# Substitutions in a nanobody against a DUF4325 protein

The target is a DUF4325 domain-containing protein from Sphingobacteriaceae, possibly just one domain of it. The nanobody's site spans strands and a loop, mixing hydrophobic and charged side chains.

Target sequence: MQEQTIIKVNLSDGDKLSLYKELVQNLDKITALLVGYHFKSRGRVINVSVIESSVEFIKPLMATFMVQYTIGQFNACADVDFTEAATMEMLVDINLEKAEAVITGEYIPEREPDEF

Starting nanobody: QVQLVESGGGSVQAGGSLRLSCAASGNTSNILVMGWFRQGPGKEREGVASIKVYLGPTYYTDSVKGRFTISQDNAKNTIYLQMNSLKPEDTAMYFCAGMVPLARDNLDPALFSYWGRGTQVTVSS

Modelled complex:
Amino acid sequence: MQEQTIIKVNLSDGDKLSLYKELVQNLDKITALLVGYHFKSRGRVINVSVIESSVEFIKPLMATFMVQYTIGQFNACADVDFTEAATMEMLVDINLEKAEAVITGEYIPEREPDEF
Amino acid sequence: QVQLVESGGGSVQAGGSLRLSCAASGNTSNILVMGWFRQGPGKEREGVASIKVYLGPTYYTDSVKGRFTISQDNAKNTIYLQMNSLKPEDTAMYFCAGMVPLARDNLDPALFSYWGRGTQVTVSS
């Protein structure tokens, strides 16, 4: 399975700092993207941050970046409280005409579609 | 259309070295990872080494770490596999492959979309 989201961006060119600032401003949508990977296992996604030094353009309007976050698991055995550090690499496709970017997480095999 | 063409295979005695090349041509712009896979007699295809072609990070299966080195020449759309200290168990058909999506496992053959025809490597004792 692979999750993605669309963010609104105000970018005049494709520099790393400007993209980083737009990603931070949309951290709520990036967090929602991560929730899509963990909701079936009942993991809570917390402490999401973009690693600024990881922002790299691979083509003029395409970049990658890393997020770091924590997966919280609660009460798997009554009152056990448990956290796990996690990361994900993401792809950014920028559309300057629409003032949008599509953010795509990693592909993880063996995810089945939900039943209707 | 993407084409991947391997070269550099052959026969070598144990302890020897070979260098494989894979030239990519066609519409390669969406390939994010390139790698080497191998399939020995009666075995399943396995990941050997891969590289993120825009960013540079490399990945190796444990059995080849310290002996094999993947590298790239982006101007030529070519990756290489330098294979040193070869062992008889390295005998296999070696395939070049390309992956389109970002994925967590950069050595899983199921995630690679484009494949070369392979080049044989034979290591005699």
């Amino acid at each position: 399975m692979q999750e993605q989201t669309i963010i609104k961006v105000n970018l005049s060119d494709g520099d790393k700092l400007s993209l980083y600032k737009e990603l931070v401003q949309n951290l709520d949508k990036i967090t929602a993207l991560l929730v899509g990977y963990h909701f079936k296992s009942r993991g809570r996604v917390i402490n999401v941050s973009v690693i600024e030094s990881s922002v790299e353009f691979i083509k003029p309007l395409m970049a990658t970046f890393m997020v770091q976050y924590t997966i919280g698991q609660f009460n798997a055995c009554a009152d056990v409280d448990f956290t796990e550090a996690a990361t994900m690499e993401m792809l950014v496709d920028i559309n300057l005409e629409k003032a949008e970017a599509v953010i795509t997480g990693e592909y993880i095999p063996e995810r089945e579609p939900d039943e209707f | 259309q993407v084409q991947l063409v391997e070269s550099g295979g052959g026969s070598v005695q144990a302890g020897g070295s070979l260098r494989l090349s894979c030239a990519a041509s066609g519409n390669t712009s969406n390939i994010l990872v390139m790698g080497w896979f191998r399939q020995g007699p009666g075995k399943e295809r396995e990941g050997v080494a891969s590289i993120k072609v825009y960013l540079g990070p490399t990945y190796y299966t444990d059995s080849v770490k310290g002996r094999f080195t993947i590298s790239q020449d982006n101007a030529k759309n070519t990756i290489y596999l330098q294979m040193n200290s070869l062992k008889p168990e390295d005998t296999a058909m070696y395939f070049c492959a390309g992956m389109v999506p970002l994925a967590r496992d950069n050595l899983d053959p199921a995630l690679f979309s484009y494949w070369g025809r392979g080049t044989q490597v034979t290591v005699s004792s």

Numbering runs sequentially along each chain rather than following an antibody scheme. All structures and binding effects here are computed, not measured. Each variant modifies the working design, the best so far, which is initially the starting nanobody.

## A103->Y + R104->H

In the binder's CDR3, A103 grazes target E106 and Y107, while R104 hydrogen-bonds to the target's T87 backbone and lies against E106, forming a salt bridge. Can two rings replace them?

Result: The variant is expected to be a much weaker binder. It has no reliable pose, perhaps because histidine lacks arginine's reach and dependable charge, though either substitution could be responsible.

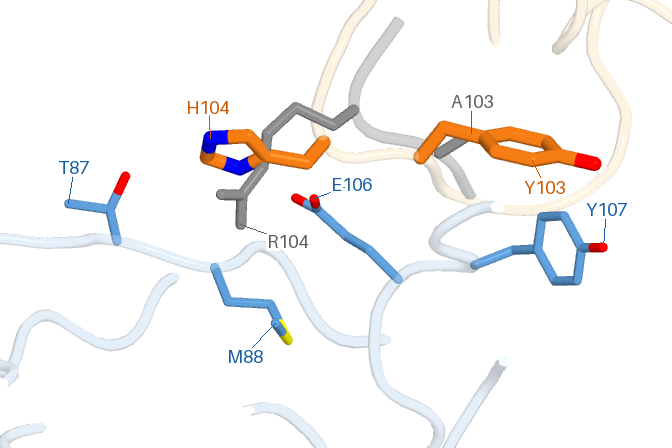
R104->H and A103->Y with target T87, M88, E106 and Y107, showing old side chains in gray, new ones in orange and target residues in blue. Each close-up shows one of several predicted models, with close polar atoms joined by dashes; the text counts only contacts that most of the models share.

## S29->Y + R104->M

S29 in the binder's CDR1 makes a backbone hydrogen bond to target K59, and R104 engages target T87 and E106. What do tyrosine and methionine do here?

Result: The pair is predicted to be very harmful, leaving the binder's placement uncertain. Methionine's inability to form the salt bridge may contribute.

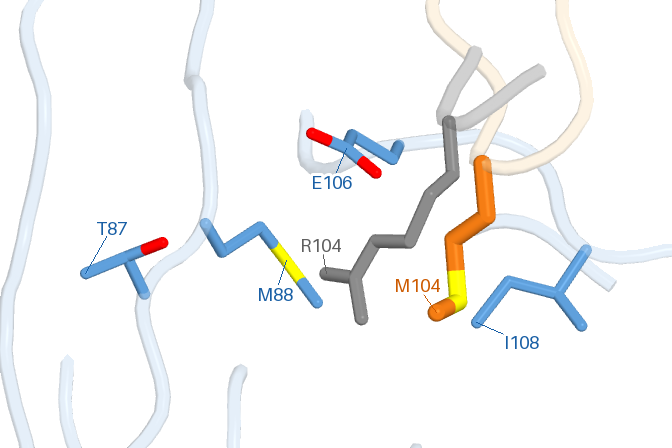
R104->M beside target T87, M88, E106 and I108.

## Y54->P

Y54 in the binder's CDR2 rests on target I58 and K59. Does proline suit this surface?

Result: A weaker binder is expected, and no convincing pose emerges. Proline probably sacrifices the aromatic packing and may also distort the loop.

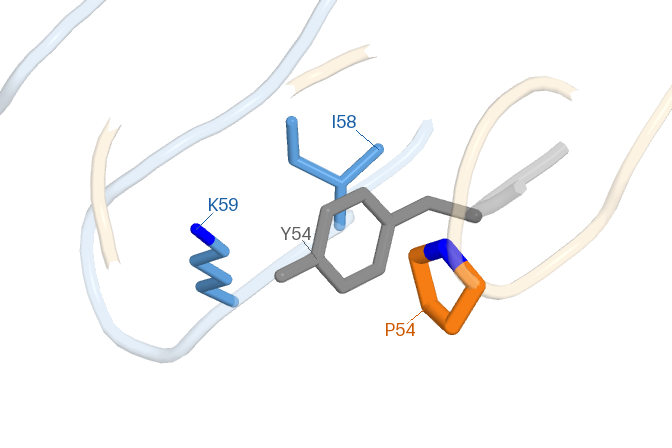
Y54->P with target I58 and K59.

## L55->Y + A103->W

Binder L55, also in CDR2, sits against target E56 and I58, while A103 brushes target E106 and Y107. What happens with large aromatics at both?

Result: The substitutions are predicted to be very harmful. The complex is poorly defined, possibly because one or both rings crowd the interface.

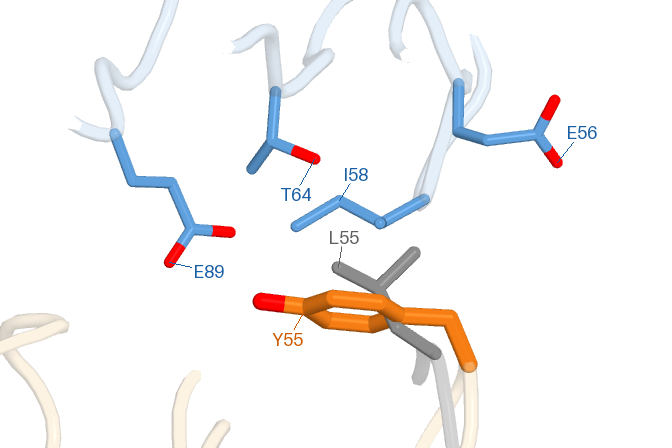
L55->Y overlaid on the earlier design's pose, with target E56, I58, T64 and E89.

## L102->V + R104->Y

L102 in the binder's CDR3 nestles among target E89, M90, L91 and E106 and hydrogen-bonds backbone to backbone with Y107. Binder R104 holds target T87 and E106. Can valine and tyrosine do these jobs?

Result: This is expected to be a far weaker binder, with no settled pose. Valine may underfill leucine's space, and tyrosine offers no positive charge.

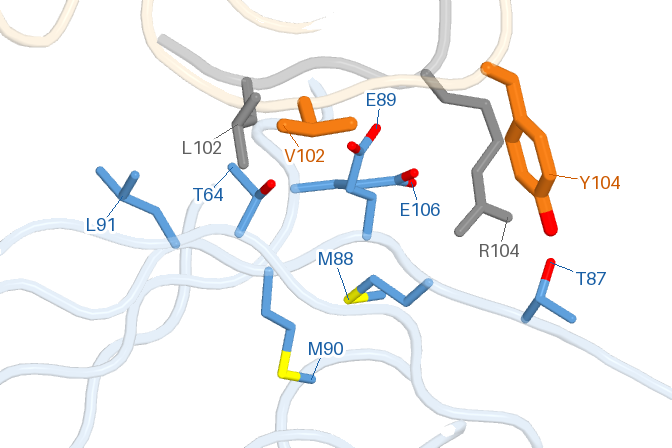
L102->V and R104->Y among target T87, E89, M90, L91 and E106.

## S29->D

Binder S29 has its backbone hydrogen bond to target K59. Does a negative charge near that lysine matter?

Result: Aspartate is predicted to be harmless but no real improvement, so serine stays. The backbone bond persists and no salt bridge appears, suggesting the side chain contributes little.

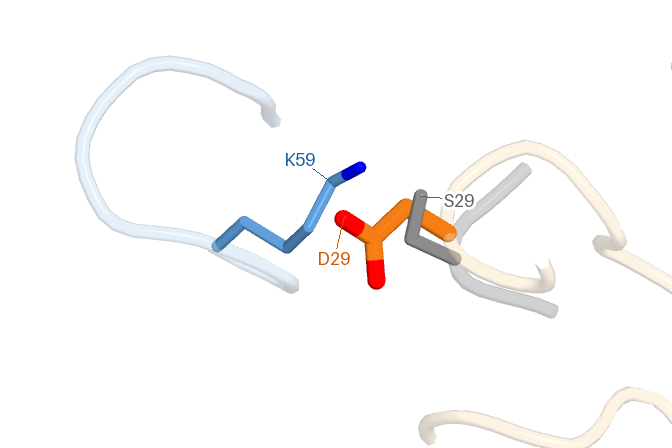
S29->D beside target K59.

## K52->R + L55->F

In the binder's CDR2, K52 forms a salt bridge with target E89, and L55 touches target E56 and I58. How do bulkier residues of similar chemistry fare?

Result: Together they are predicted to be very harmful, and the pose becomes unreliable. Since arginine preserves the charge, the rigid phenyl ring is the likelier problem.

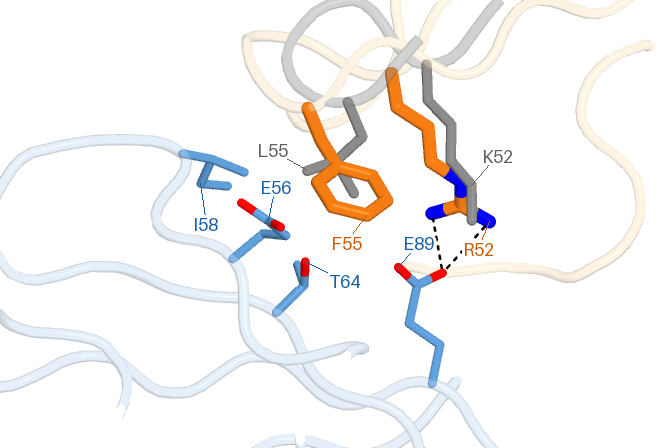
L55->F and K52->R with target E56, I58, T64 and E89.

## A103->N + R104->H

Binder A103 skims target E106 and Y107, next to R104's bonds with target T87 and E106. Can two polar side chains serve instead?

Result: The variant is expected to be a much weaker binder and cannot be placed with confidence. Losing arginine's bonds and enlarging alanine are both plausible causes.

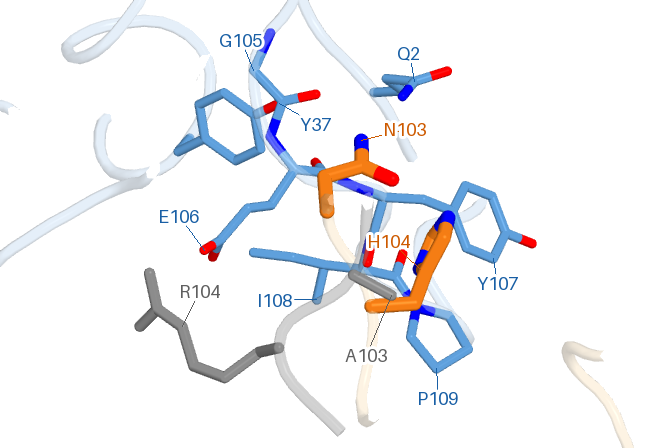
R104->H and A103->N overlaid on the earlier design's pose, near target G105, E106, Y107 and I108.

## K52->L + Y54->H

Binder K52 pairs with target E89, and Y54 covers target I58 and K59. What follows from leucine and histidine?

Result: A far weaker binder is expected, without a clear pose. Leucine cannot pair with the glutamate, and histidine probably provides less hydrophobic cover.

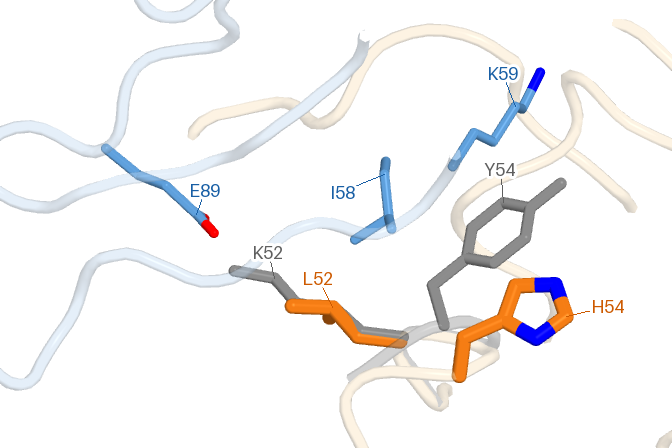
Y54->H and K52->L overlaid on the earlier design's pose, with target I58, K59 and E89.

## K52->R + L111->V

Binder K52 bridges to target E89, while L111 in CDR3 leans on target Y107. What if the first grows and the second shrinks?

Result: The pair is predicted to be helpful, and both enter the working design. R52 keeps the salt bridge, and V111 touches target Y107 and P109. Elsewhere, binder L32 gains contact with target L91, binder A110 meets target P109, and binder D108 forms a salt bridge with target R111. The nanobody may be settling closer, though neither substitution can be credited alone.

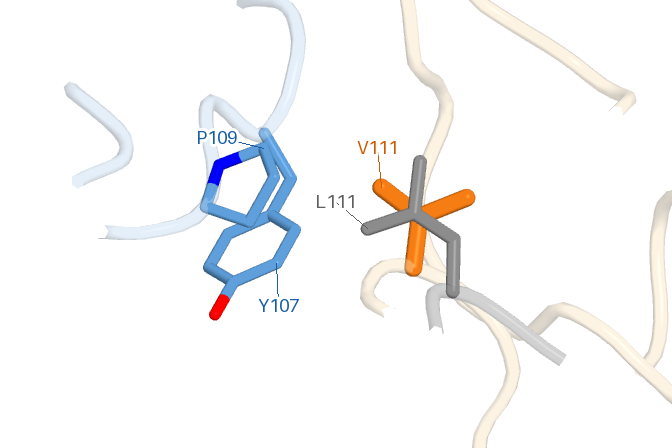
L111->V with target Y107 and P109.

## Y54->V

Binder Y54 lies across target I58 and K59. How does a compact hydrophobic residue compare?

Result: Valine is predicted to be harmful. It makes no lasting target contact, and binder L32 loses target L91. It seems too short to replace the ring.

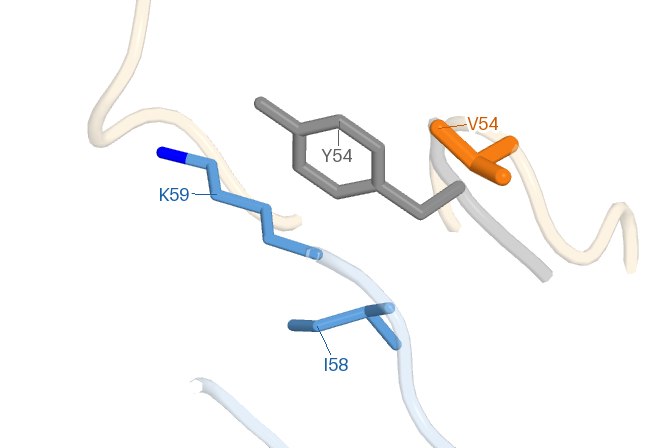
Y54->V beside target I58 and K59.

## S29->D

Binder S29 retains its backbone bond to target K59. Does aspartate behave differently in the updated working design?

Result: Predicted binding is again essentially unchanged, and serine remains. D29 makes the same bond, which apparently works with either side chain.

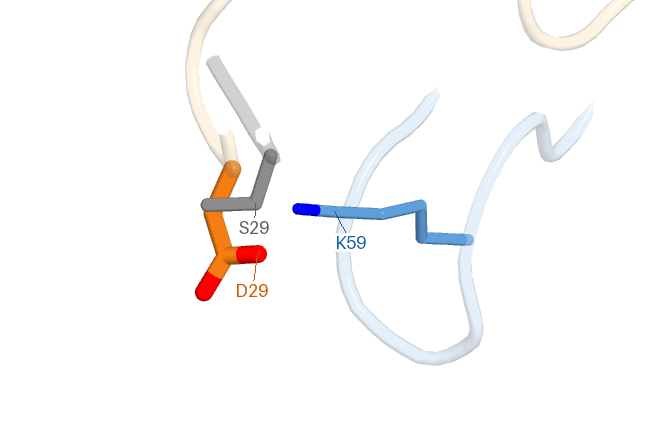
S29->D with target K59.

## L55->R + A110->E

Binder L55 contacts target E56 and I58, and A110 in CDR3 touches target P109. Do charged residues suit these positions?

Result: The variant is expected to be a weaker binder. R55 forms a salt bridge with target E56 but gives up I58, while E110 still touches target P109. Binder R104 also loses its packing against target E106. The new charge pair may not repay the lost packing.

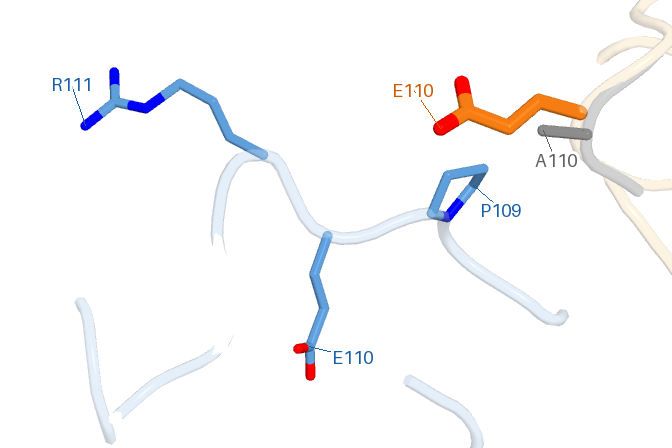
Binder A110->E near target P109, E110 and R111.

## P101->H

P101 in the binder's CDR3 rests against target Y107. What does histidine change?

Result: A stronger binder is expected, so H101 joins R52 and V111 in the working design. It keeps target Y107 and also reaches target Q2. That wider contact plausibly outweighs binder R104's loss of packing against target E106, whose salt bridge survives.

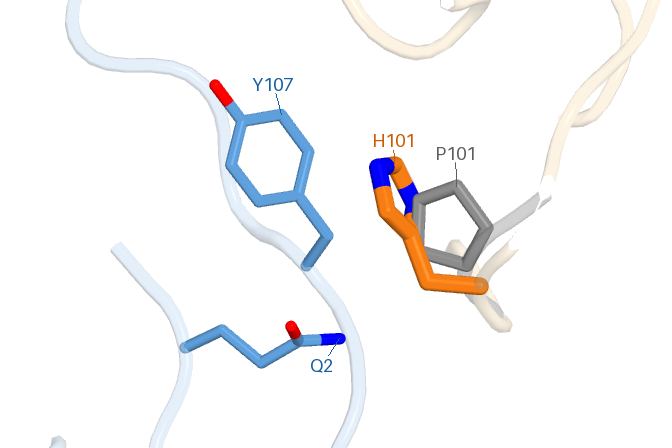
P101->H with target Q2 and Y107.

## Y54->A + L102->S

Binder Y54 covers target I58 and K59, now also hydrogen-bonding to the latter. Binder L102 fits against target E89, M90 and L91, with its backbone bond to Y107. Can small side chains take over?

Result: The combination is predicted to be very harmful. No dependable pose remains, probably because two hydrophobic patches lose their cover at once.

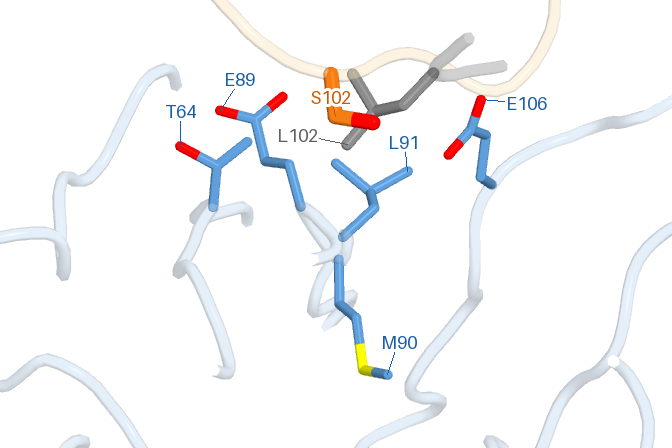
L102->S among target T64, E89, M90, L91 and E106.

## L55->R + A110->E

Binder L55 still meets target E56 and I58, and A110 meets target P109. How does this pair fare alongside binder H101?

Result: This time it is predicted to be harmless, but brings no gain and is not kept. R55 again bridges to target E56, and E110 touches target P109. Binder R104 regains packing against target E106, while binder D108 loses its bridge to target R111. These changes may cancel, though the contacts do not clearly explain the difference from before.

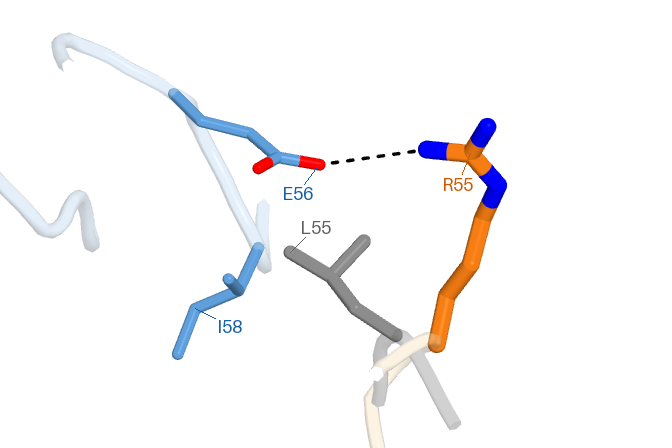
L55->R with target E56 and I58.

## A103->I + A110->E

Binder A103 has only glancing contact with target E106 and Y107, and A110 rests on target P109. What comes of enlarging both alanines?

Result: This variant is expected to be a much weaker binder, and its placement is unclear. Glutamate was tolerated in the previous pair, so suspicion falls on isoleucine.

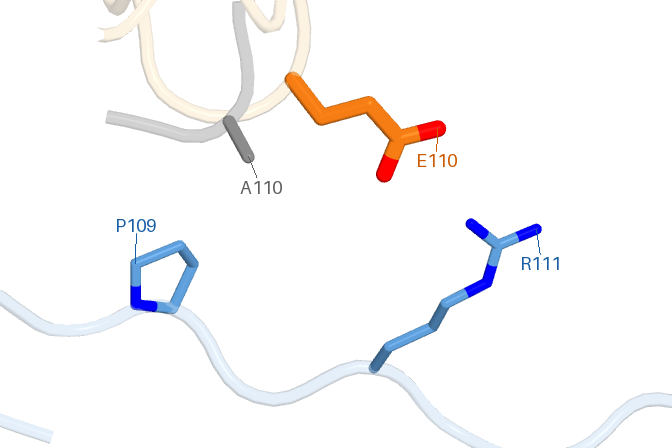
A110->E beside target P109 and R111.

## A103->I

Binder A103 lightly contacts target E106 and Y107. What does isoleucine do alone?

Result: It is predicted to be very harmful even by itself, with no reliable pose. Alanine's light contact need not mean spare room: a branched side chain may clash or bend CDR3 out of shape.

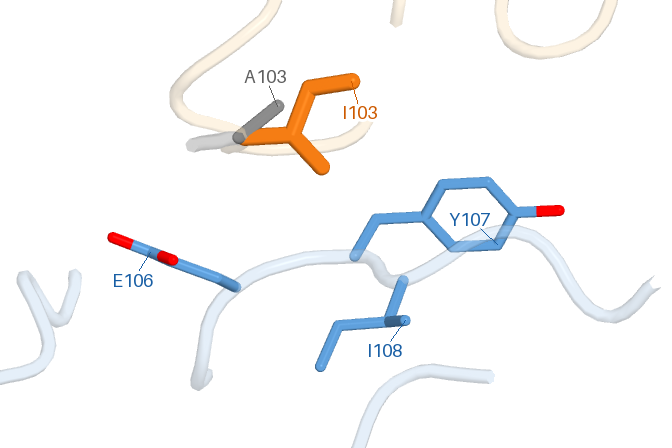
A103->I with target E106, Y107 and I108.

## The final design: K52->R + P101->H + L111->V

The best design carries these three substitutions. It has a confidently modelled interface and is expected to be a much stronger binder than the starting nanobody.

Final sequence: QVQLVESGGGSVQAGGSLRLSCAASGNTSNILVMGWFRQGPGKEREGVASIRVYLGPTYYTDSVKGRFTISQDNAKNTIYLQMNSLKPEDTAMYFCAGMVHLARDNLDPAVFSYWGRGTQVTVSS

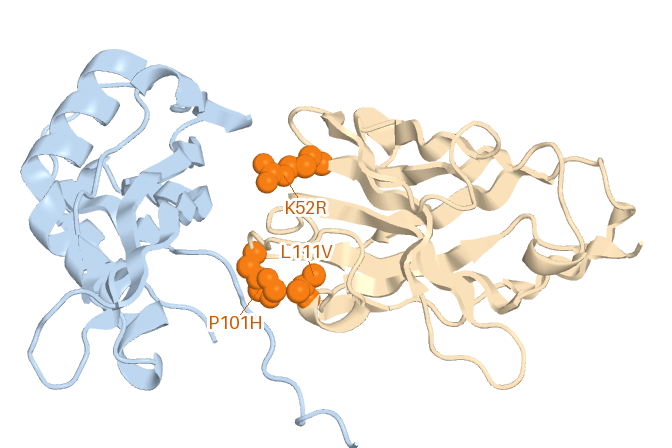
The final complex, with the target pale blue, the binder pale orange and side chains that differ from the start as orange spheres.

## What this target wants from a binder

The predictions favor hydrophobic packing flanked by complementary charges. On the target's strands, they favor binder tyrosine 54 over I58 and K59, leucine 102 against E89, M90 and L91, and a positive residue at binder 52 facing E89. Leucine suits binder 55, where arginine's tolerance depends on context. Binder 29 accepts serine or aspartate.

Along the target's loop, they favor binder arginine 104 for E106, histidine 101 for Y107 and nearby Q2, and valine 111 for Y107 and P109, although valine is tested only together with binder R52. Binder L32, D108 and A110 add supporting contacts.

The predictions argue against enlarging binder A103 or shrinking Y54, both tested through single substitutions. Replacing binder L102 or R104, removing the charge at 52 and placing aromatics at 55 also look unfavorable, but that evidence comes only from paired substitutions.